Researcher: This site puts a greasy patch of methionine, isoleucine and leucine among arginines, histidines and acidic residues, so a binder has to cover nonpolar surface while accommodating the charges around it. It belongs to fructose PTS transporter subunit IIA from Coprobacillaceae.

The target sequence, possibly one domain of the protein, is: MYLADKECVVFDIPDTTKDNVIKTLISKLDKVGCISNVEEFYKNVLDREEICATAIGNEMGLPHGKTSNVLRPSICFGRLLNPVIWNEKTGEKVKYVILIAVPEKSSSDIHMKIISSLARKLMHTEYRNILLSGTQEEVFDFLNATVEI

The starting 65-residue minibinder is: NRMERMIREITLLLLEELRRVGGEDPVRTRLFNVAVNLFMVDFDISEELREWLEEKLREVEEEFQ

In silico complex, binder last:
């Protein structure tokens, strides 16, 4: 019962655009059986990005989607080879991305809990360092310990 | 409603955490601001709650600037 499967902790992503980074992370969620319709979930995530880009500082992005095409709550972490522009209006770049997928019928609580748990934990430098430079196992353990269900 | 009560409670818990750890690292205040802004974008909230959240953003700005 993991929000982030081990295959969904991905390093050295070579993509150079936000759209391709999101496609890569969605493909990882699809591979582990979380997504029923990749194209529709991709559109859902991009539509949310168009409202307000999810660059959150410290080179981190939080793309997310809530749709019936998500079969279970899940997270996919990506560490990029090179920083990628995430907010076209400000030019802000990210190097670390946490894609959050939430089923349409799930309560609003799960979405809020994921965001709040990450924000609370990442106020601590030691936890930010795990995402920035930790091993795959350290990142996996951190992500799955951070979110209460 | 229950969603709005949960948003208020979570916001106060994040603010308590921010005050406990201190705002000298600007990443901490930004994480608070981002979480609150995501609540305002991602959920259909009342104008009363929106104003309350904006007040909390101003409190943090004044307290940790």
């Amino acid at each position: 019962m993991y929000l982030a499967d081990k295959e969904c902790v991905v390093f050295d992503i070579p993509d150079t655009t936000k759209d391709n980074v999101i496609k890569t992370l969605i493909s990882k969620l699809d591979k582990v059986g979380c997504i029923s319709n990749v194209e529709e979930f991709y559109k859902n995530v991009l539509d949310r990005e168009e409202i307000c880009a999810t660059a959150i500082g410290n080179e981190m992005g939080l793309p997310h989607g809530k749709t019936s095409n998500v079969l279970r709550p899940s997270i996919c972490f990506g560490r990029l080879l090179n920083p990628v522009i995430w907010n076209e209006k400000t030019g802000e770049k990210v190097k670390y991305v946490i894609l959050i997928a939430v089923p349409e019928k799930s309560s609003s609580d799960i979405h809020m809990k994921i965001i709040s748990s990450l924000a609370r934990k990442l106020m601590h430098t030691e936890y930010r360092n795990i995402l920035l430079s930790g091993t795959q196992e350290e990142v996996f353990d951190f992500l799955n310990a951070t979110v209460e269900i | 409603n229950r969603m709005e009560r949960m948003i208020r409670e979570i916001t106060l818990l994040l603010l308590e955490e921010l005050r406990r750890v201190g705002g000298e690292d600007p990443v901490r205040t930004r994480l608070f601001n981002v979480a609150v802004n995501l609540f305002m974008v991602d959920f259909d909230i009342s104008e009363e709650l929106r104003e309350w959240l904006e007040e909390k953003l101003r409190e943090v700005e004044e307290e940790f600037q």

Modeller: The binder faces the site with two helices. Every structure and binding effect here is predicted by computation, and none is measured. Each candidate is made from and compared with the template, meaning the best design so far.

Researcher: What does Val21→Lys do in the binder's first helix?

Modeller: Val21 rests against target Met123, and with lysine there, predicted affinity falls. Lys21 finds no steady partner, and binder Asp42 loses its hydrogen bond to target His111. A flexible, charged side chain is probably a poorer cover for methionine than a compact nonpolar one.

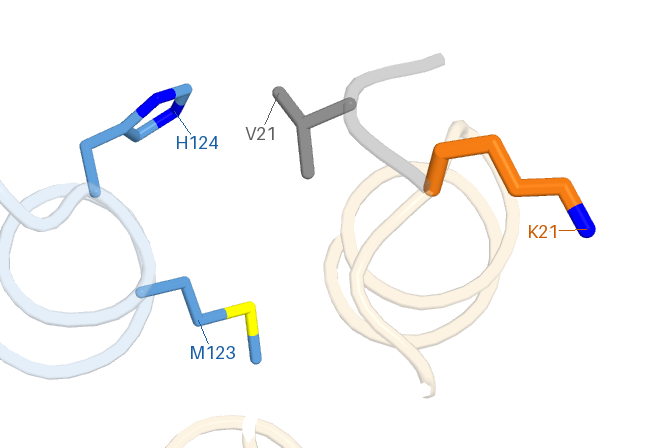
Val21→Lys near target Met123 and His124, with the old side chain gray, the new one orange and target residues blue. Only one of the repeated predictions is pictured each time, with dashes for its possible hydrogen bonds; the description keeps to bonds found in a majority of the models.

Researcher: And Arg30→Thr, in the second helix?

Modeller: Arg30 lies against target Ile56 and Gly57 and forms a salt bridge with Glu92. The candidate ranks about level, so the template stays. Threonine only grazes that loop, while binder Ile10 gains contact with target Ser116. The salt bridge appears dispensable, perhaps because water competes for both charges.

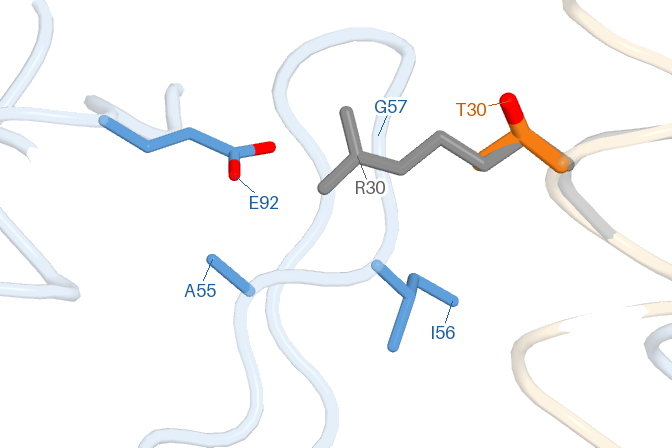
Arg30→Thr beside target Ile56, Gly57 and Glu92.

Researcher: What about Met3→Leu?

Modeller: Met3, early in the first helix, leans on target Met112. Predicted affinity is essentially unchanged. Leucine just brushes target Ser108 and Met112, which suggests that close contact here contributes little.

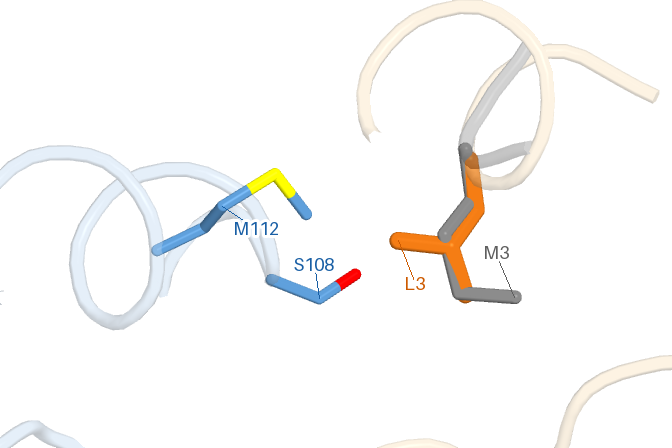
Met3→Leu with target Ser108 and Met112.

Researcher: How does Asp42→Arg fare?

Modeller: Asp42, at the end of the second helix, makes a salt bridge with target Arg48 and hydrogen bonds with His64 and His111. The modelled interface deteriorates. Arginine bonds to target Asn44 and the His64 backbone and still touches His111, but the salt bridge goes, as does binder Phe43's contact with His111. This basic corner of the target seems to call for a carboxylate.

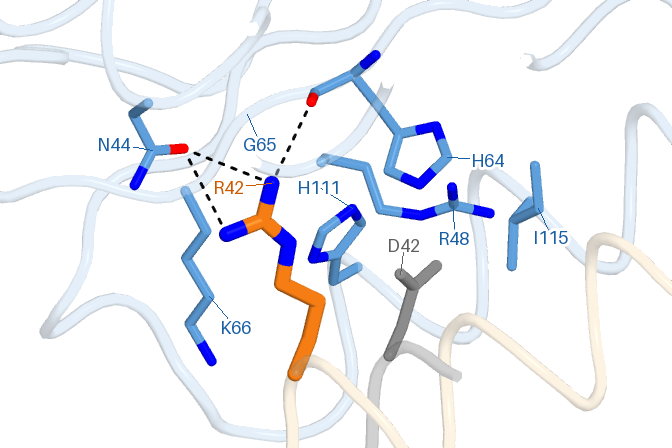
Asp42→Arg among target Asn44, Arg48, His64 and His111.

Researcher: What happens with Arg30→Leu?

Modeller: This again replaces the arginine that meets target Ile56, Gly57 and Glu92, and the candidate underperforms in silico. Leucine keeps the loop contacts without the salt bridge. Since threonine gives up that bridge harmlessly, the cost may come from putting a larger nonpolar group near an acidic residue.

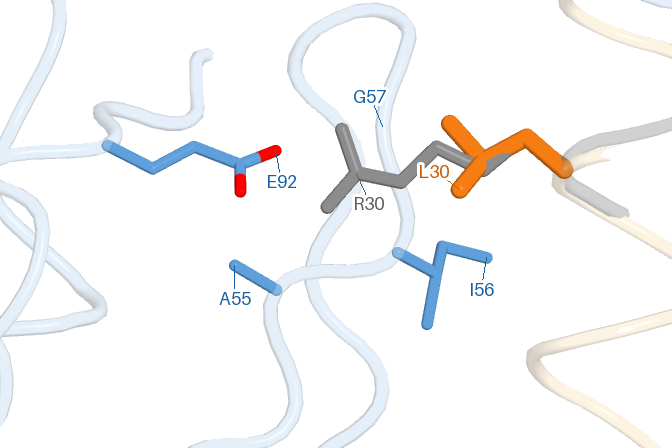
Arg30→Leu beside target Ile56, Gly57 and Glu92.

Researcher: And Leu14→Tyr, midway along the first helix?

Modeller: Leu14 sits against Ser116 and Arg120 on a target helix. Predicted affinity falls sharply. Tyrosine hydrogen bonds to the target's Ala119 backbone and touches Arg120 and Met123, but binder Glu17 loses contact with Arg120, and binder Asp42 its bond to His111. The ring is probably too bulky between the helices, making contacts at the expense of others.

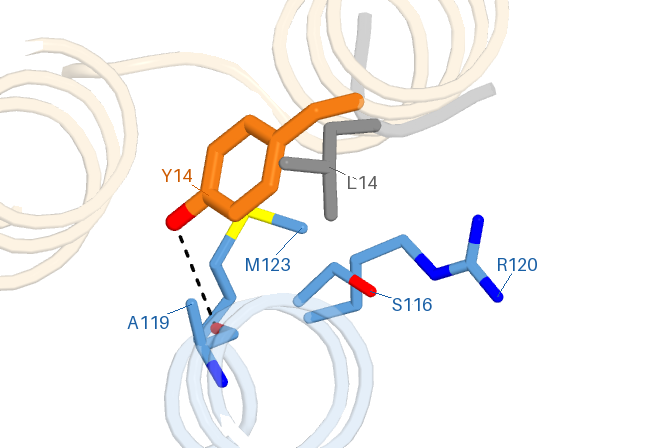
Leu14→Tyr facing target Ser116, Ala119, Arg120 and Met123.

Researcher: What about Arg28→Glu together with Arg30→Gly?

Modeller: Binder Arg28 touches target Met123 and bonds to its backbone, close to the like charge of target Arg128. Binder Arg30 has its loop contacts and salt bridge. The pair makes no real difference to the ranking and is not kept. Glu28 still touches Met123, Gly30 hardly reaches target Ile56, and binder Val21 picks up target His124, while Asp42's bond to target His111 drops out. Relief of charge repulsion might offset the lost bonds, but the two effects cannot be separated.

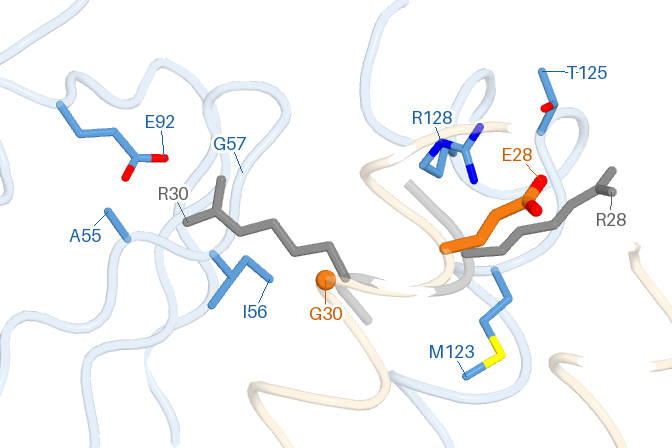
Arg28→Glu and Arg30→Gly with target Ile56, Glu92, Met123 and Arg128.

Researcher: How does Leu14→Val compare?

Modeller: It replaces the leucine lying against target Ser116 and Arg120. Predicted affinity rises, and this candidate becomes the template. Valine keeps both contacts, and binder Ile10 now reaches Ser116 too. Taken with the tyrosine result, this suggests that a small side chain lets the helices settle together.

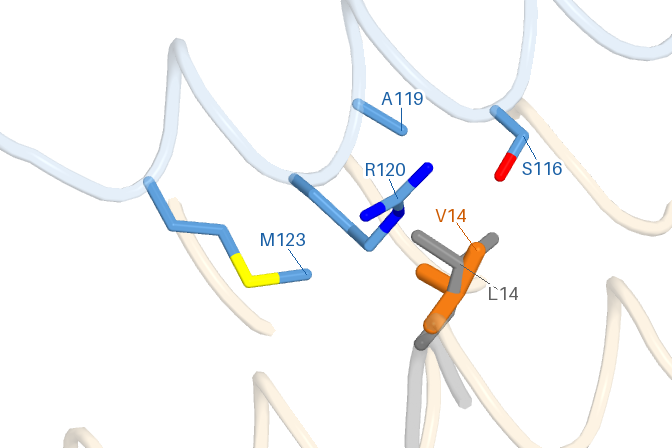
Leu14→Val facing target Ser116 and Arg120.

Researcher: What comes of Arg30→Val with Val34→Leu?

Modeller: Both binder residues touch target Ile56, and Arg30 also meets Gly57, pairs with Glu92 and bonds to the Ala55 backbone. The candidate underperforms badly in silico. No reliable bound arrangement emerges, so contacts cannot explain the result, and neither mutation can be blamed alone.

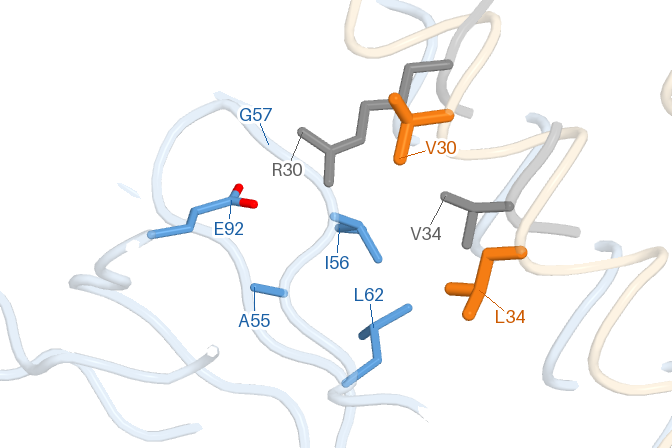
Arg30→Val and Val34→Leu with target Ala55, Ile56, Leu62 and Glu92.

Researcher: And Ile7→Tyr with Glu17→Tyr, both in the first helix?

Modeller: Ile7 covers target Met112, while Glu17 lies along target Arg120 and Met123 and hydrogen bonds to His124. Predicted affinity falls steeply, and the binder's placement becomes uncertain. Crowding by either ring or loss of the hydrogen bond could contribute, but that is conjecture.

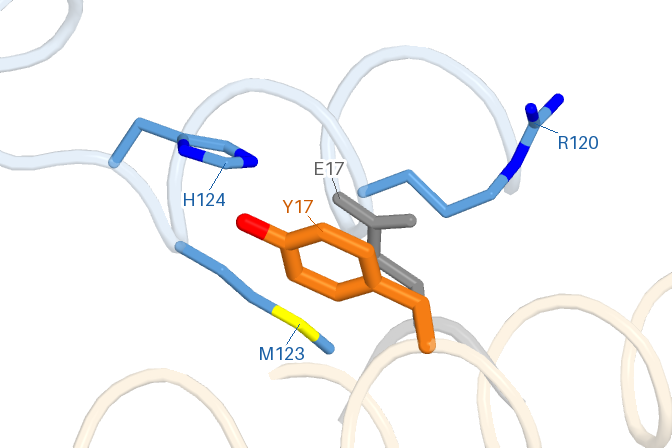
Glu17→Tyr, laid onto the template's pose, near target Arg120, Met123 and His124.

Researcher: What do Val27→Thr and Val41→Glu do together?

Modeller: They lie at opposite ends of the second helix, Val27 against target Arg128 and Val41 against target Arg48 and Cys52. The modelled interface improves, and both mutations enter the template. Thr27 hydrogen bonds to target Asn58 and the Ile56 backbone, and Glu41 forms a salt bridge with Arg48. Binder Asp25 also bonds to Asn58, and binder Val14 shifts from target Ser116 to Ala119.

On the other hand, binder Arg28 nears target Arg128, and binder Arg30 and Val34 slip from target Gly57 and Ile56 respectively. Matching polar groups to polar surroundings probably outweighs this, though the credit belongs to the pair.

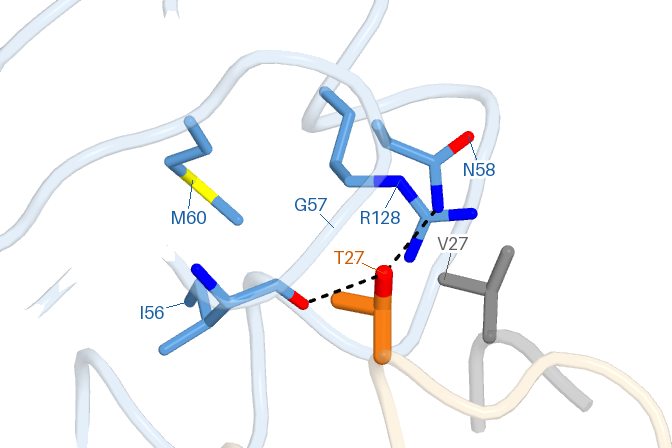
Val27→Thr near target Ile56, Asn58 and Arg128.

Researcher: What about Val34→Trp?

Modeller: In this template, Val34 only skims target Ile56 and Leu62. The candidate outperforms it in silico and takes its place. Tryptophan nestles against target Leu62, Ile100, Ile115, Leu118 and Ala119. Binder Phe43 gains Ile115, although Asp42 loses its bond to target His111. The broad ring apparently fills a hydrophobic hollow beyond valine's reach. The earlier leucine comes with a second mutation, so it is no clean test of size.

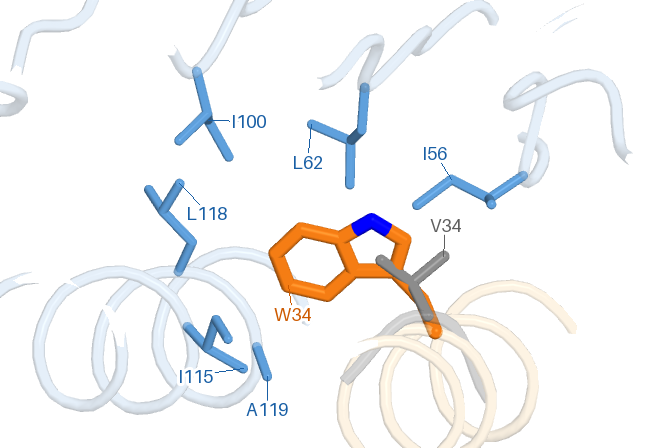
Val34→Trp among target Leu62, Ile100, Ile115, Leu118 and Ala119.

Researcher: How does Ile10→Tyr fare?

Modeller: Ile10 contacts target Met112 and Ser116 from the first helix. Predicted affinity holds about steady, so isoleucine stays. Tyrosine keeps those partners and adds target Lys113. Elsewhere, gains such as binder Leu31 meeting target Met60 come with Phe43 leaving target Ile115. There seems to be room for a ring, but little reward.

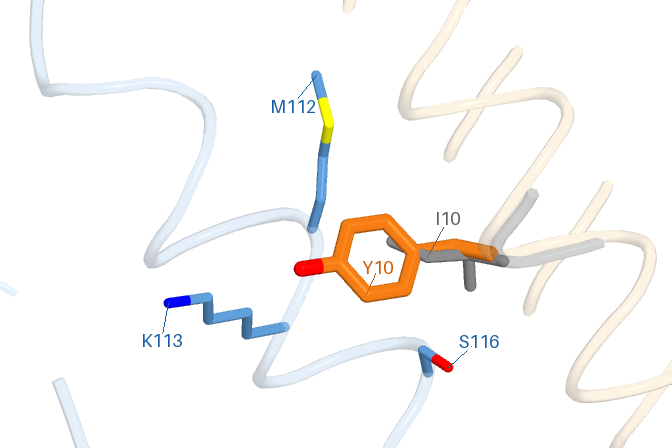
Ile10→Tyr with target Met112, Lys113 and Ser116.

Researcher: And Arg20→Ala?

Modeller: Arg20, late in the first helix, makes only glancing contact with target His124. The candidate roughly ties with the template, which is retained. Alanine has no lasting target contact, consistent with a position on the fringe of the interface.

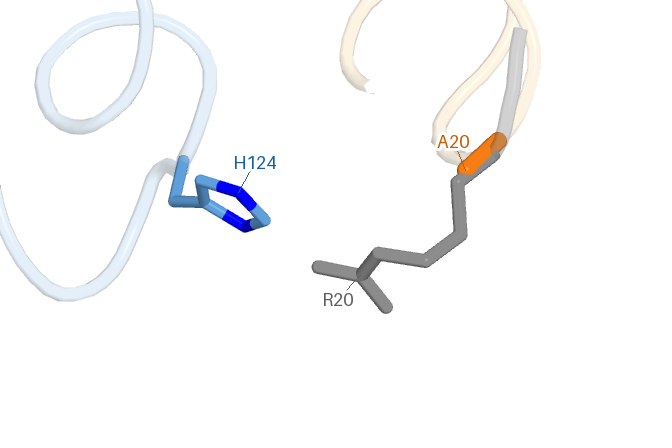
Arg20→Ala near target His124.

Researcher: What happens with Ile10→Leu plus Thr27→Asn?

Modeller: Ile10 meets target Met112 and Ser116, and Thr27 bonds to target Asn58 and the Ile56 backbone. The modelled interface is about as good as before, and neither mutation is carried forward. Leu10 adds target Lys113, while Asn27 rests on target Gly57 without threonine's hydrogen bonds. Binder Val14, Leu31 and Asp42 gain contacts with target Ser116, Met60 and His111 respectively, so gains and losses may cancel.

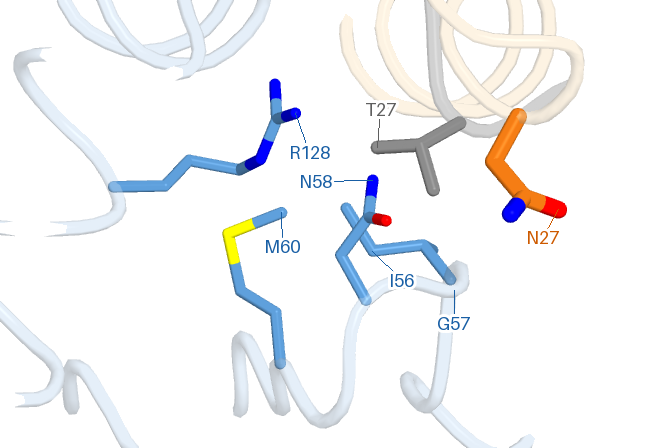
Thr27→Asn beside target Ile56, Gly57 and Asn58.

Researcher: And Arg2→Lys with Leu38→Arg?

Modeller: Arg2 pairs with target Asp109, and Leu38, in the second helix, touches target His64 and Ile115. Predicted affinity hardly moves, and the template stands. Lys2 preserves the salt bridge. Arg38 keeps leucine's contacts and hydrogen bonds to His64, but approaches the positive target Arg48. Binder Glu41 loses its bridge to Arg48, and binder Asp42 its bond to His64 and contact with target Lys66. The contacts do not readily explain why this costs so little.

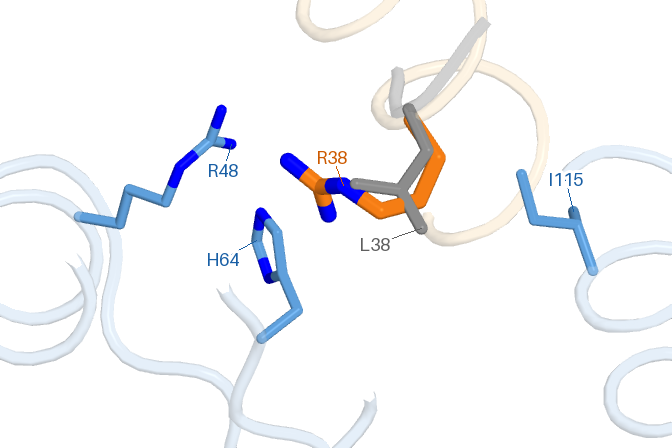
Leu38→Arg with target Arg48, His64 and Ile115.

Researcher: What about Leu31→Phe with Ala35→Trp?

Modeller: In the middle of the second helix, Leu31 sits among target Ile56, Ala119, Leu122 and Met123, and Ala35 lightly touches target Ile115 and Ala119. The modelled interface deteriorates severely, leaving no trustworthy pose to inspect. Two larger rings near binder Trp34 may overfill the space, though either could be responsible.

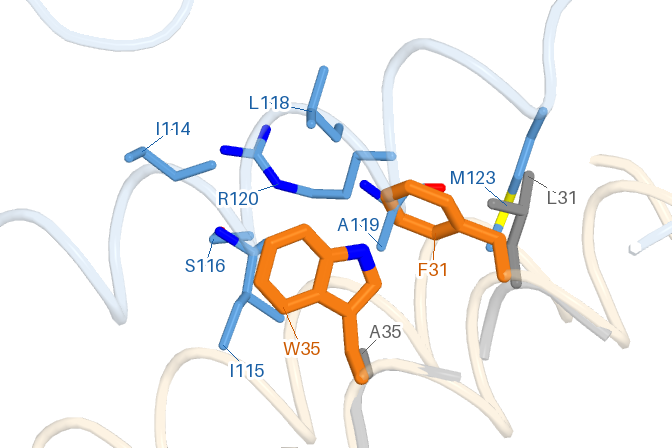
Leu31→Phe and Ala35→Trp, laid onto the template's pose, near target Ile115, Ala119 and Met123.

Researcher: How does Arg30→Trp compare?

Modeller: Here Arg30 bonds to the target's Ala55 backbone, touches Ile56 and pairs with Glu92. Predicted affinity falls, so arginine remains. Tryptophan keeps only Ile56, and binder Phe43 loses target Ile115, even as Asp42 regains its bond to target His111. As with leucine, nonpolar bulk seems ill suited to this position.

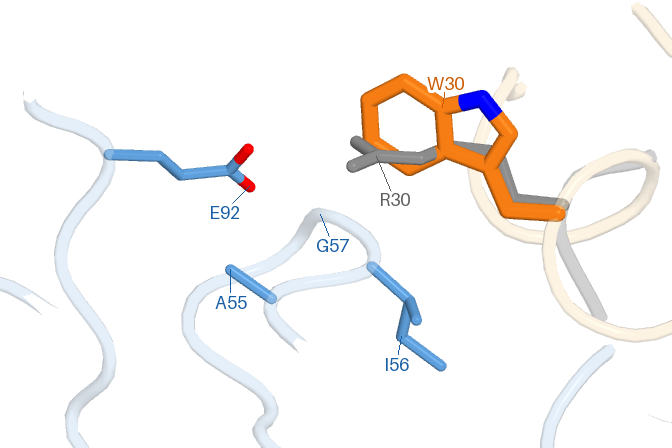
Arg30→Trp beside target Ala55, Ile56 and Glu92.

Researcher: Which design ranks highest overall?

Modeller: The one carrying Leu14→Val, Val27→Thr, Val34→Trp and Val41→Glu, which far outperforms the start in silico and has a confidently predicted interface.

Its sequence is: NRMERMIREITLLVLEELRRVGGEDPTRTRLFNWAVNLFMEDFDISEELREWLEEKLREVEEEFQ

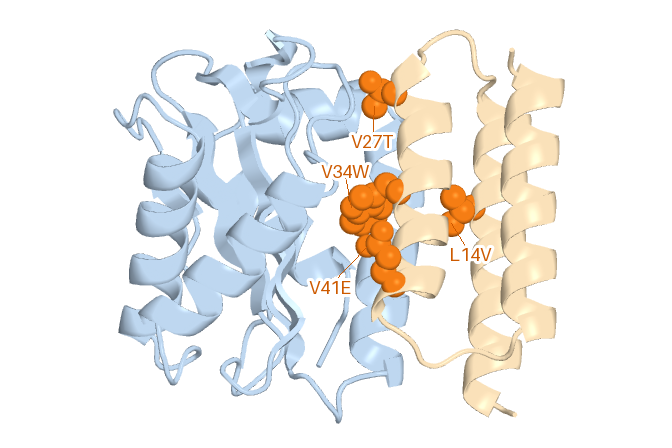
The whole final complex, with the target pale blue, the binder pale orange and side chains that differ from the start as orange spheres.

Researcher: So what does this target want from a binder?

Modeller: The predictions favor a nonpolar centre with carefully sized side chains. Binder position 34 suits tryptophan, reaching toward target Leu62, Ile100 and Leu118, whereas position 14 suits a small valine against the target helix. Around them, binder Leu18, Val21 and Leu31 cover target Met123, and binder Ile7, Ile10, Phe39 and Phe43 gather around target Met112.

At the edges, they favor complementary polar groups: binder Asp42 and Glu41 facing target Arg48, and binder Thr27 and Asp25 bonding to target Asn58. Thr27 and Glu41 show their benefit only as a pair. Binder positions 3, 10 and 20 tolerate the substitutions considered, and position 30 accepts threonine as well as arginine.

They disfavor a positive charge at binder position 21 or 42, a ring at 14, and bulky nonpolar residues at 30. Paired aromatic mutations at 7 and 17, or at 31 and 35, also fare very poorly. Extra bulk appears to raise predicted affinity only where the target has a hollow to receive it.